Scientist: The target is BgtE-5845, from Blumeria graminis.

Target sequence: MRPFQLLSAIAVFNSLKIVAGESYWDCKGIPILFRTVHAAVELAFTSQPGSISGYPSICRTTPLRTGPDERRQFPLTDTGARWQGGGITYYVEATRDKRHCEVFGTAGGVYKCTLVLRD

Starting minibinder: QNHEESMDILYKMYKKNFDIFFKLSKILLKLIKKEIKKGDGSKKEMKELRKLFKYIKKEMLKMYKEYMKVKDYDISDEEAEEMFKEEMKDV

Computed backbone of the complex, before any changes:
């Protein structure tokens, strides 16, 4: 191990980066990273409804409007930046208790993105 | 049963994985720093070790900032960098 080569150290670090890999939603080949979705869900429940270019929006199909099942929507970007207005290509719908979270794309009509887990 | 898309579960997974990455990357950096301090390699080898140390630390900072924004959406880059410096003071 003493003559540990620089290439081996790089390989170890690259393996550690794989451990830190994150789940994402696959939206017709475009990955929306977990951290982007998580930030949007936090905004959805800490921002006044409508305060950011009409968002977050409250879903009216929820039986309890202020309880843990309350659902809100917030738009997403594919760059990880905070959506601040304009066109909506992706969005998240989540419950206040954070036990439900779905990601949708809008291109060609609304479709559900597929969660790809990183364990 | 729709717990597969639970933000709480996904957040816990992300946090656990980042903590493992960060801890083991610090150990790797400490090992590289120890080899640099020994100074028993060639001039070229020592130069490459210092470059590798800087590279790994730079990448750790990048990923630390991304992670910190998940924990605190409004954290500034400067605040995150200060917290990283404190976390890395033993390196």
């Amino acid at each position: 191990m003493r003559p540990f080569q620089l290439l081996s150290a790089i390989a170890v670090f690259n393996s550690l980066k794989i451990v830190a890999g994150e789940s994402y939603w696959d939206c017709k080949g475009i990955p929306i990273l977990f951290r982007t979705v998580h930030a949007a869900v936090e905004l959805a429940f800490t921002s006044q409804p409508g305060s950011i270019s009409g968002y977050p929006s409250i879903c009216r199909t929820t039986p309890l409007r202020t309880g843990p099942d309350e659902r809100r929507q917030f738009p997403l970007t594919d760059t990880g930046a905070r959506w601040q207005g304009g066109g909506i290509t992706y969005y998240v719908e989540a419950t206040r208790d954070k036990r439900h979270c779905e990601v949708f794309g809008t291109a060609g009509g609304v479709y559900k993105c597929t969660l790809v887990l990183r364990d | 049963q729709n717990h597969e898309e639970s933000m709480d579960i996904l957040y816990k997974m992300y946090k656990k994985n980042f903590d493992i990455f960060f801890k083991l990357s610090k150990i790797l950096l400490k090992l590289i720093k120890k080899e640099i301090k020994k100074g028993d390699g060639s001039k070229k080898e020592m130069k490459e070790l210092r470059k590798l140390f800087k590279y790994i630390k730079k990448e750790m900072l990048k990923m630390y900032k991304e992670y910190m924004k998940v924990k605190d959406y409004d954290i500034s880059d400067e605040e995150a960098e200060e917290m990283f410096k404190e976390e890395m003071k033993d390196v």

Colleague: All structures and outcomes here come from computation, with none measured by experiment.

Scientist: The opening round changes the binder's aspartate 8 to threonine and methionine 63 to tryptophan. What do the originals touch?

Colleague: Asp8 makes a backbone hydrogen bond with target Lys98, and Met63 rests against target Lys17. The pair is predicted to be severely damaging, leaving no reliable binding pose. Tryptophan may be too bulky, or threonine may unsettle the start of the first helix.

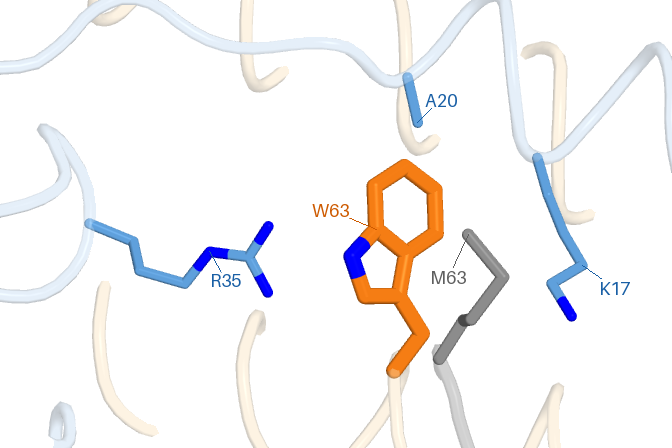
Methionine 63 to tryptophan near target Lys17, Ala20 and Arg35, with the old side chain gray, the new one orange and target residues blue. Throughout, dashed lines are the polar contacts of just the one model drawn; some don't hold up in repeat predictions, and the text doesn't count them.

Scientist: What about phenylalanine 21 to tyrosine, lysine 34 to glutamate and glutamate 59 to glutamine?

Colleague: Binder Phe21 lies against target Phe13, Leu16, Lys17 and Ala20. Binder Glu59 touches that same phenylalanine and forms a salt bridge with target Lys17, while binder Lys34 has no lasting partner. This variant badly underperforms in silico and cannot be placed confidently. Burying a hydroxyl or removing the bridging charge could each be costly.

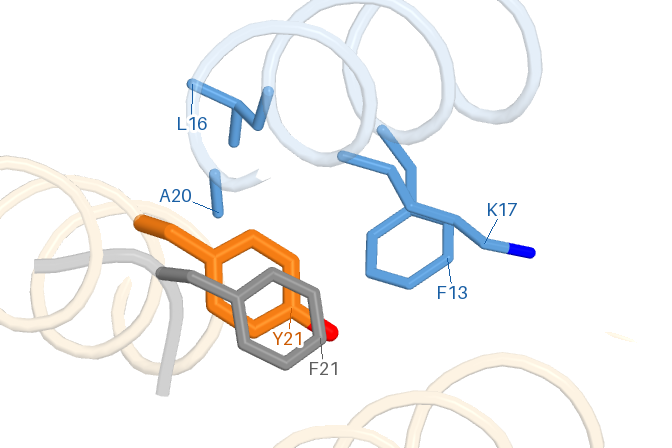
Phenylalanine 21 to tyrosine, with target Phe13, Leu16, Lys17 and Ala20.

Scientist: And serine 25 to methionine with glutamate 45 to methionine?

Colleague: Binder Ser25 grazes target Phe13 and Leu16; binder Glu45 makes no consistent contact. The prediction is heavily damaging, again without a dependable pose. Perhaps position 25 lacks room for a long side chain, but the contacts cannot settle that.

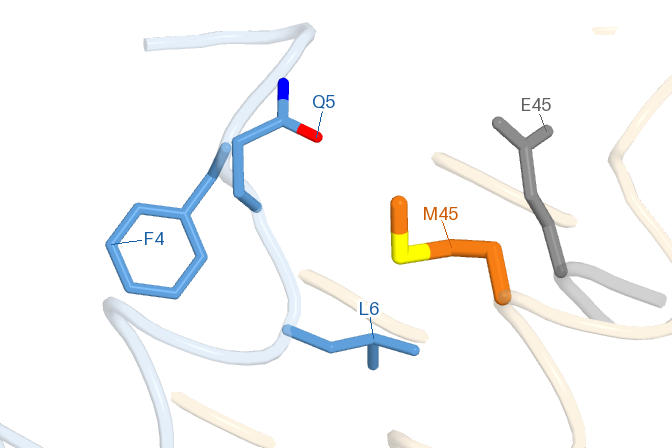
Glutamate 45 to methionine, overlaid on the parent's pose, with target Phe4, Gln5 and Leu6.

Scientist: The parent is still the starting design. What happens with glutamate 35 to lysine and glutamate 48 to glutamine?

Colleague: Binder Glu35 has no regular partner, and binder Glu48 only brushes target Leu6. Both replacements are predicted to be tolerated, with little change, so the parent stays. The lysine reaches target Met1 and the glutamine settles against target Leu6, apparently peripheral contacts of little value.

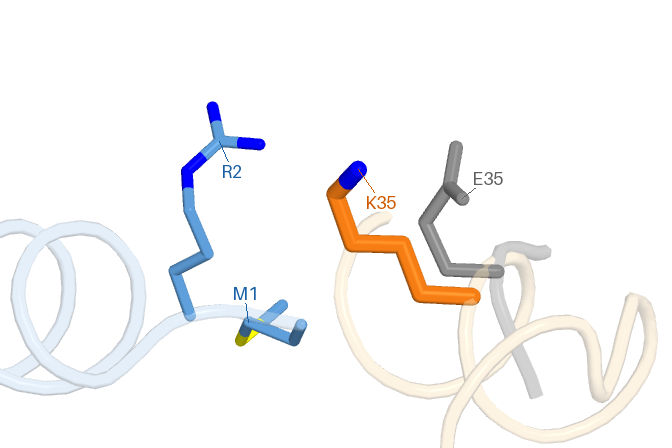
Glutamate 35 to lysine, with target Met1 and Arg2.

Scientist: How do serine 6 to glutamine, methionine 13 to histidine and glutamate 35 to tyrosine fare?

Colleague: Binder Ser6, in the opening loop, touches target Arg99 and hydrogen-bonds to the backbone of target Lys98. Binder Met13 skims target Ser23 and Leu117 through Asp119, and binder Glu35 is unengaged. The trio underperforms in silico. The glutamine keeps the arginine contact, but the hydrogen bonds from binder positions 6 and 8 disappear. The histidine finds no partner, and the tyrosine meets target Met1. A looser hold around target Lys98 may contribute.

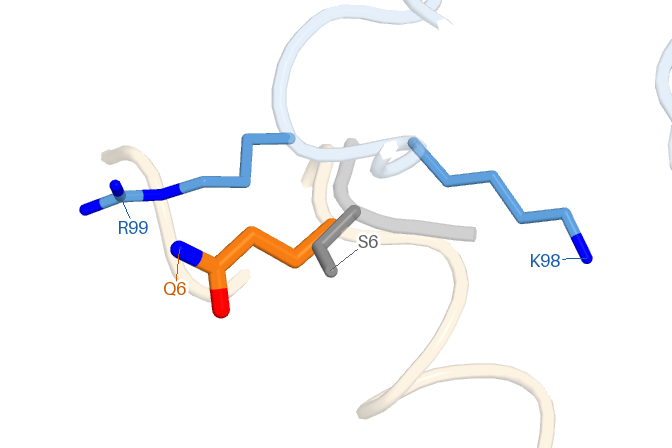
Serine 6 to glutamine, with target Lys98 and Arg99.

Scientist: What of methionine 7 to phenylalanine with leucine 28 to serine?

Colleague: Binder Met7 nestles among target Phe34, Val37, His38, Val41, Lys98 and Cys101, and hydrogen-bonds to that lysine backbone to backbone. Binder Leu28 leans on target Phe13. Severe damage is predicted, and no credible pose emerges. A rigid ring may fit the pocket less well than flexible methionine, while serine gives up hydrophobic surface.

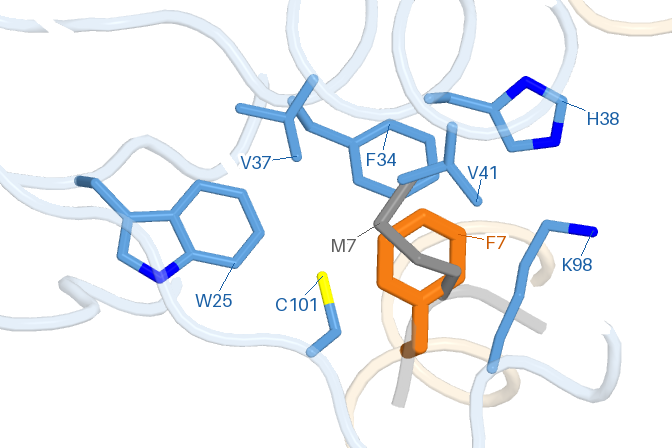
Methionine 7 to phenylalanine, with target Trp25, Phe34, Val37, His38, Val41, Lys98 and Cys101.

Scientist: Next come leucine 10 to isoleucine and tyrosine 73 to serine.

Colleague: Binder Leu10 contacts target Trp25, Phe34 and Leu115. Binder Tyr73, in a loop, touches target Ala39, Leu43 and Arg82, hydrogen-bonding to the arginine. This pair outperforms in silico and becomes the parent. The isoleucine keeps the leucine's partners and adds target Leu117, while binder Met13 engages target Leu117 and Asp119. The serine lets go of the target, and binder Asp8 loses its hydrogen bond, so neither contact looks essential. Better hydrophobic fit may explain the gain, though neither replacement is isolated.

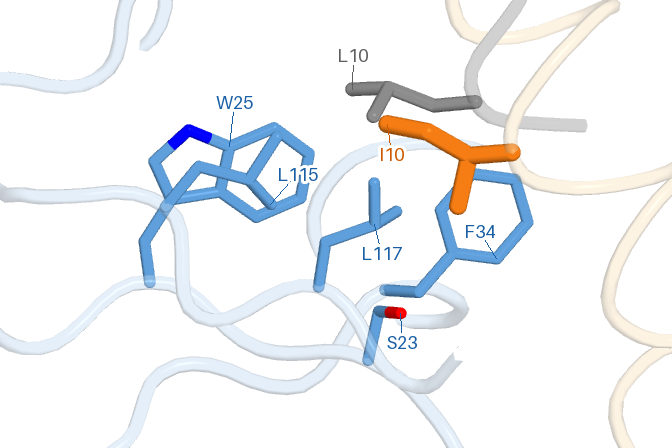
Leucine 10 to isoleucine, with target Ser23, Trp25, Phe34, Leu115 and Leu117.

Scientist: On that parent, what about phenylalanine 18 to leucine and leucine 28 to valine?

Colleague: Binder Phe18 lightly touches target Ala20, and binder Leu28 now sits against target Ala9. The variant underperforms by a wide margin in silico. Both new residues contact those same alanines, although binder Tyr14 loses target Ala20. The contacts hardly explain so large a drop.

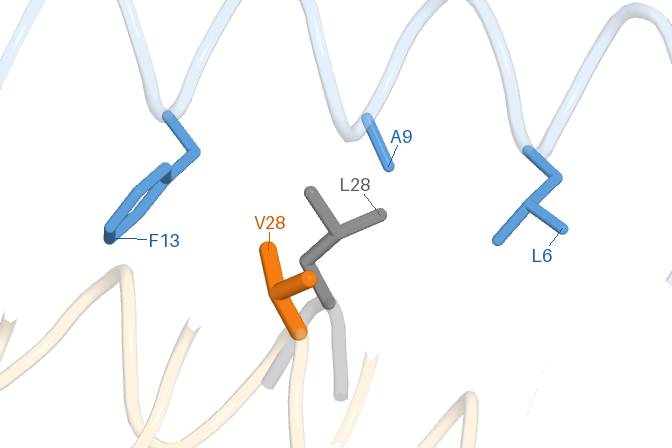
Leucine 28 to valine, with target Leu6, Ala9 and Phe13.

Scientist: Suppose we take glutamate 5 to valine, tyrosine 11 to lysine and methionine 63 to isoleucine?

Colleague: Binder Glu5 touches target Leu115, binder Tyr11 target Phe34, and binder Met63 target Lys17 and Ala20. The combination is predicted to be advantageous, and all three carry forward. The valine contacts target Leu115 and Leu117, the lysine retains target Phe34, and the isoleucine retains target Lys17. Binder Asn17 trades a hydrogen bond with the backbone of target Val19 for one with that of Arg118. Valine plausibly suits two leucines better than a charged residue does, but the credit is shared.

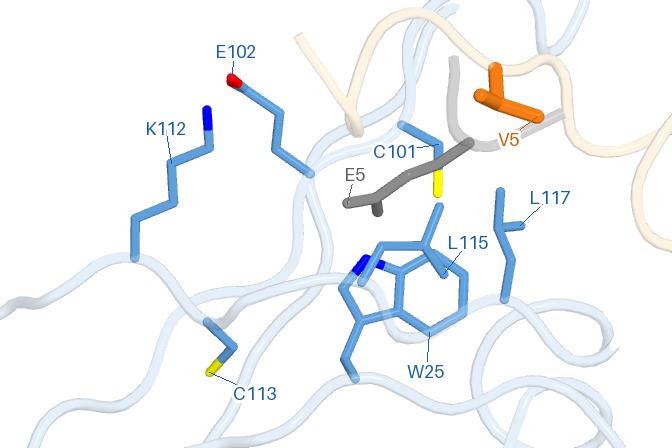
Glutamate 5 to valine, with target Trp25, Cys101, Glu102, Lys112, Cys113, Leu115 and Leu117.

Scientist: How about phenylalanine 21 to methionine and isoleucine 56 to methionine?

Colleague: Both binder residues press on target Phe13, with Phe21 also covering target Leu16, Lys17 and Ala20. Together the replacements underperform in silico. Position 56 keeps its contact, but position 21 holds only target Leu16 and Ala20, and binder Asn17 loses its hydrogen bond. A flat ring probably covers this helix face better.

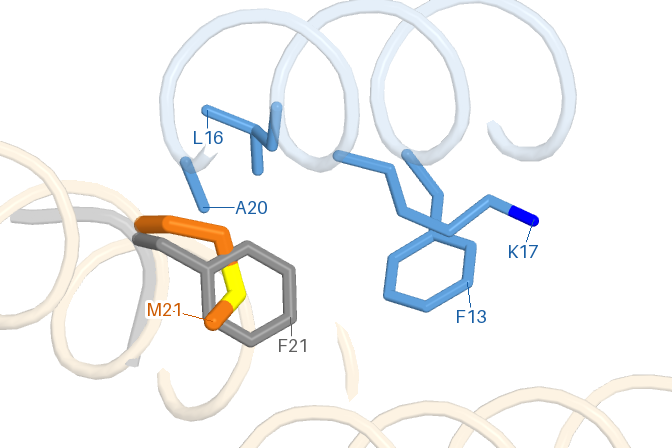
Phenylalanine 21 to methionine, with target Phe13, Leu16, Lys17 and Ala20.

Scientist: And leucine 49 to histidine, tyrosine 55 to phenylalanine and glutamate 66 to tryptophan, all in the second helix?

Colleague: Binder Leu49 touches target Met1. Binder Tyr55 contacts target Phe13 and hydrogen-bonds to target Lys17. Binder Glu66 forms a salt bridge with target Arg35, though it lies near the like-charged target Glu22. The set is predicted to be strongly damaging. The tryptophan still touches the arginine, but the other new residues only graze the target. Losing the hydroxyl's bond and the charge pair may outweigh new salt bridges to target Arg2.

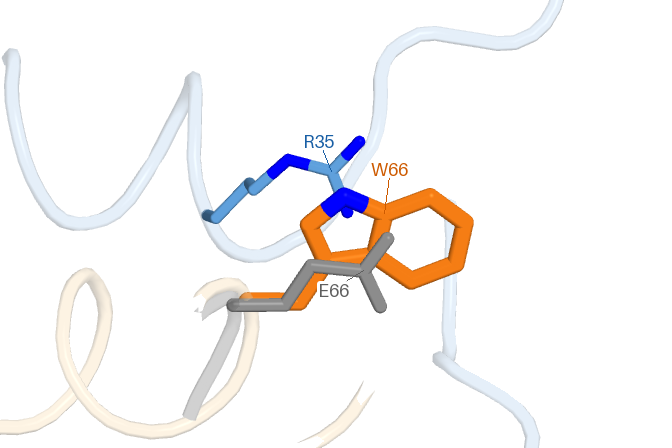
Glutamate 66 to tryptophan, with target Arg35.

Scientist: What follows from leucine 28 to proline with isoleucine 63 to leucine?

Colleague: In the parent, binder Leu28 meets target Phe13, and binder Ile63 target Lys17. In silico, this pair underperforms sharply. The proline contacts target Ala9 and Val12 instead, the new leucine scarcely reaches the lysine, and binder Tyr55 loses both its partners. Proline lacks the backbone hydrogen a helix needs, so distortion is a likely cause.

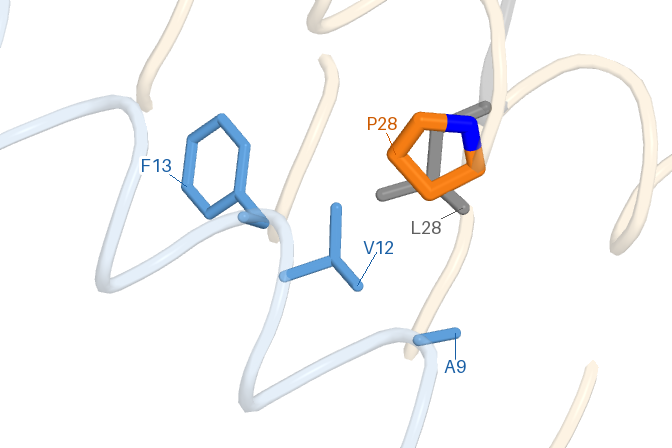
Leucine 28 to proline, with target Ala9, Val12 and Phe13.

Scientist: Methionine 7 to phenylalanine returns, now with lysine 11 to leucine. What happens?

Colleague: Binder Met7 occupies its pocket, and binder Lys11 lies on target Phe34. This round is predicted to be very damaging. The ring gains target Trp25 but loses Val41, while the leucine keeps target Phe34. Binder Met13 and Asn17 lose their links to target Leu117 through Asp119. The ring may displace the helix, which would fit its earlier result, though it never appears alone.

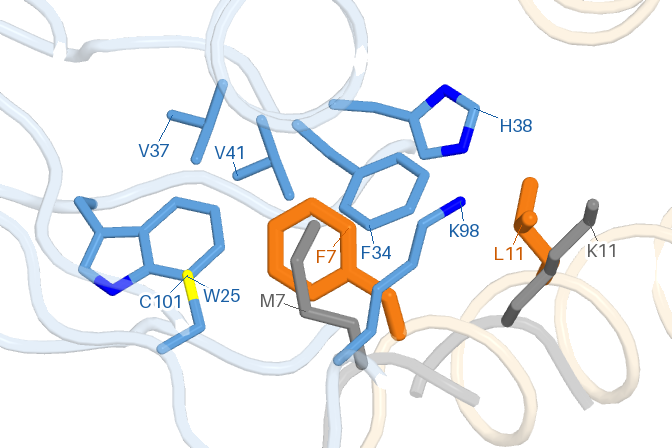
Methionine 7 to phenylalanine and lysine 11 to leucine, with target Trp25, Phe34, Val37, His38, Val41, Lys98 and Cys101.

Scientist: What about glutamine 1 to arginine, leucine 28 to lysine and glutamate 59 to aspartate?

Colleague: Binder Gln1 brushes target Lys112. Binder Leu28 and Glu59 both touch target Phe13, and the glutamate pairs with target Lys17. The variant underperforms drastically in silico. The pose shifts: the new lysine hydrogen-bonds to target Asn14, the arginine and aspartate lack steady partners, and binder Phe21 leaves target Phe13 and Leu16. A charge probably suits this hydrophobic patch poorly, and aspartate may be too short for the bridge.

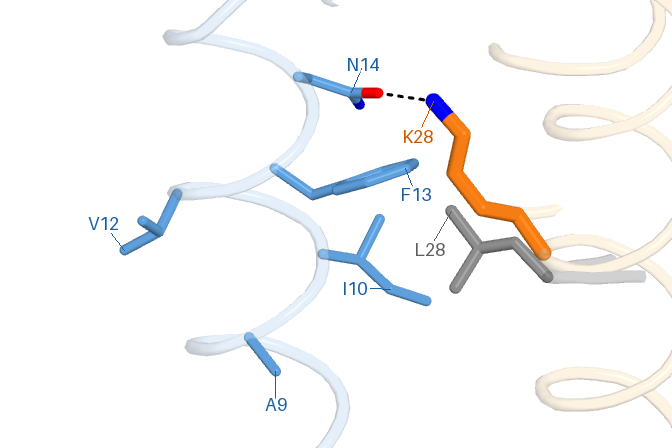
Leucine 28 to lysine, with target Ala9, Ile10, Val12, Phe13 and Asn14.

Scientist: And leucine 24 to lysine with glutamate 66 to aspartate?

Colleague: Binder Leu24 rests on target Leu16, and binder Glu66 pairs with target Arg35. The replacements are predicted to be tolerated, roughly matching the parent, which stays. The lysine still touches the leucine, presumably through its carbon chain, and the aspartate preserves the salt bridge. Charge seems to matter more than length at position 66.

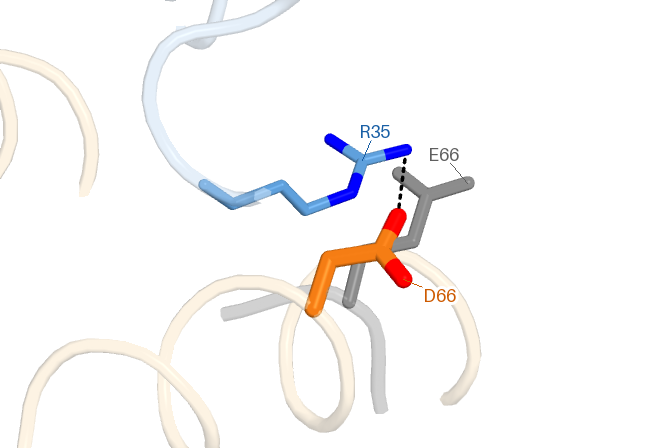
Glutamate 66 to aspartate, with target Arg35.

Scientist: How do serine 6 to proline, methionine 7 to glutamine and leucine 49 to glutamate do?

Colleague: Binder Ser6 touches target Arg99, binder Met7 fills the pocket, and binder Leu49 meets target Met1. Heavy damage is predicted, with no trustworthy pose. A polar amide in a largely hydrophobic pocket is a plausible cause, although the other replacements could contribute.

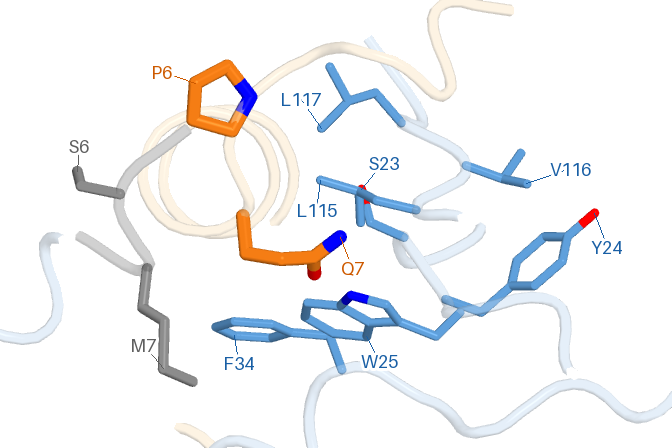
Methionine 7 to glutamine and serine 6 to proline, overlaid on the parent's pose, with target Ser23, Tyr24, Trp25, Phe34, Leu115, Val116 and Leu117.

Scientist: What about methionine 13 to isoleucine and leucine 24 to glycine?

Colleague: Binder Met13 contacts target Leu117 and Asp119, and binder Leu24 target Leu16. The pair outperforms in silico and becomes the parent. The isoleucine keeps only the aspartate, and the glycine hardly touches the target. However, binder Leu28 gains target Ala9, and binder Val70 gains target His38. Less bulk may let the helices settle better, though the contacts leave the cause uncertain.

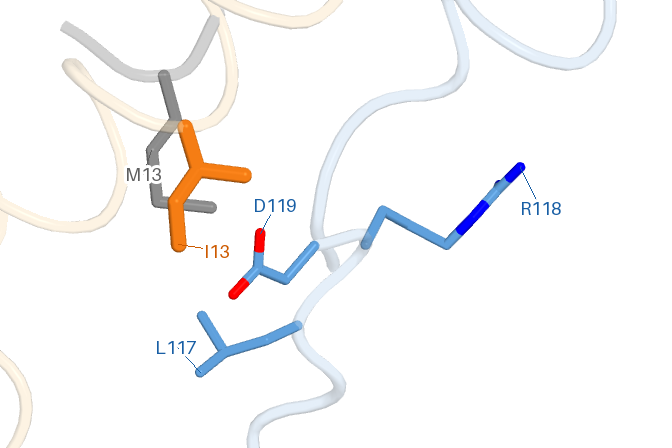
Methionine 13 to isoleucine, with target Leu117, Arg118 and Asp119.

Scientist: Which design is best overall?

Colleague: That one, which far outperforms the start in silico and has a confidently predicted interface. It carries Val5, Ile10, Lys11, Ile13, Gly24, Ile63 and Ser73.

Its sequence is: QNHEVSMDIIKKIYKKNFDIFFKGSKILLKLIKKEIKKGDGSKKEMKELRKLFKYIKKEMLKIYKEYMKVKDSDISDEEAEEMFKEEMKDV

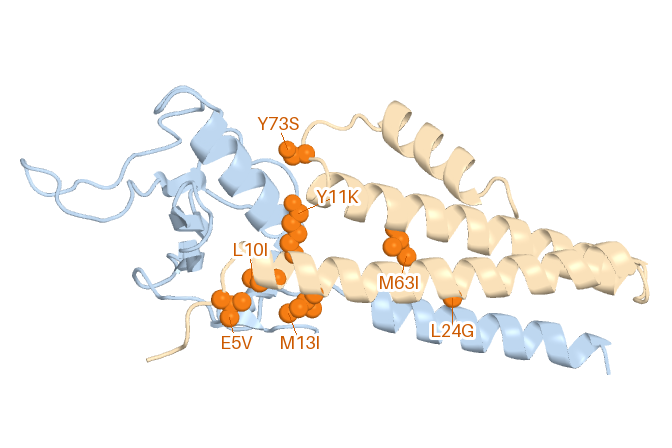
The final complex, with the target pale blue, the binder pale orange and side chains that differ from the start as orange spheres.

Scientist: So what does this target want from a binder?

Colleague: The predictions favor two hydrophobic anchors, with the caution that every replacement came in company. In one, binder Met7 fills the pocket beside target Phe34 and His38, while binder Val5 and Ile10 cover target Leu115. In the other, binder Phe21, Leu28, Tyr55 and Ile56 surround target Phe13.

They also favor polar partners at the edges: binder Glu59 and the Tyr55 hydroxyl for target Lys17, an acid at binder position 66 for target Arg35, and binder Asn17 for the backbone of target Arg118. Binder position 24 is permissive, and Tyr73 appears dispensable.

They argue against aromatic or polar residues at binder position 7, losing the plain phenyl ring at 21, long side chains at 25, and small, charged or helix-breaking residues at 28.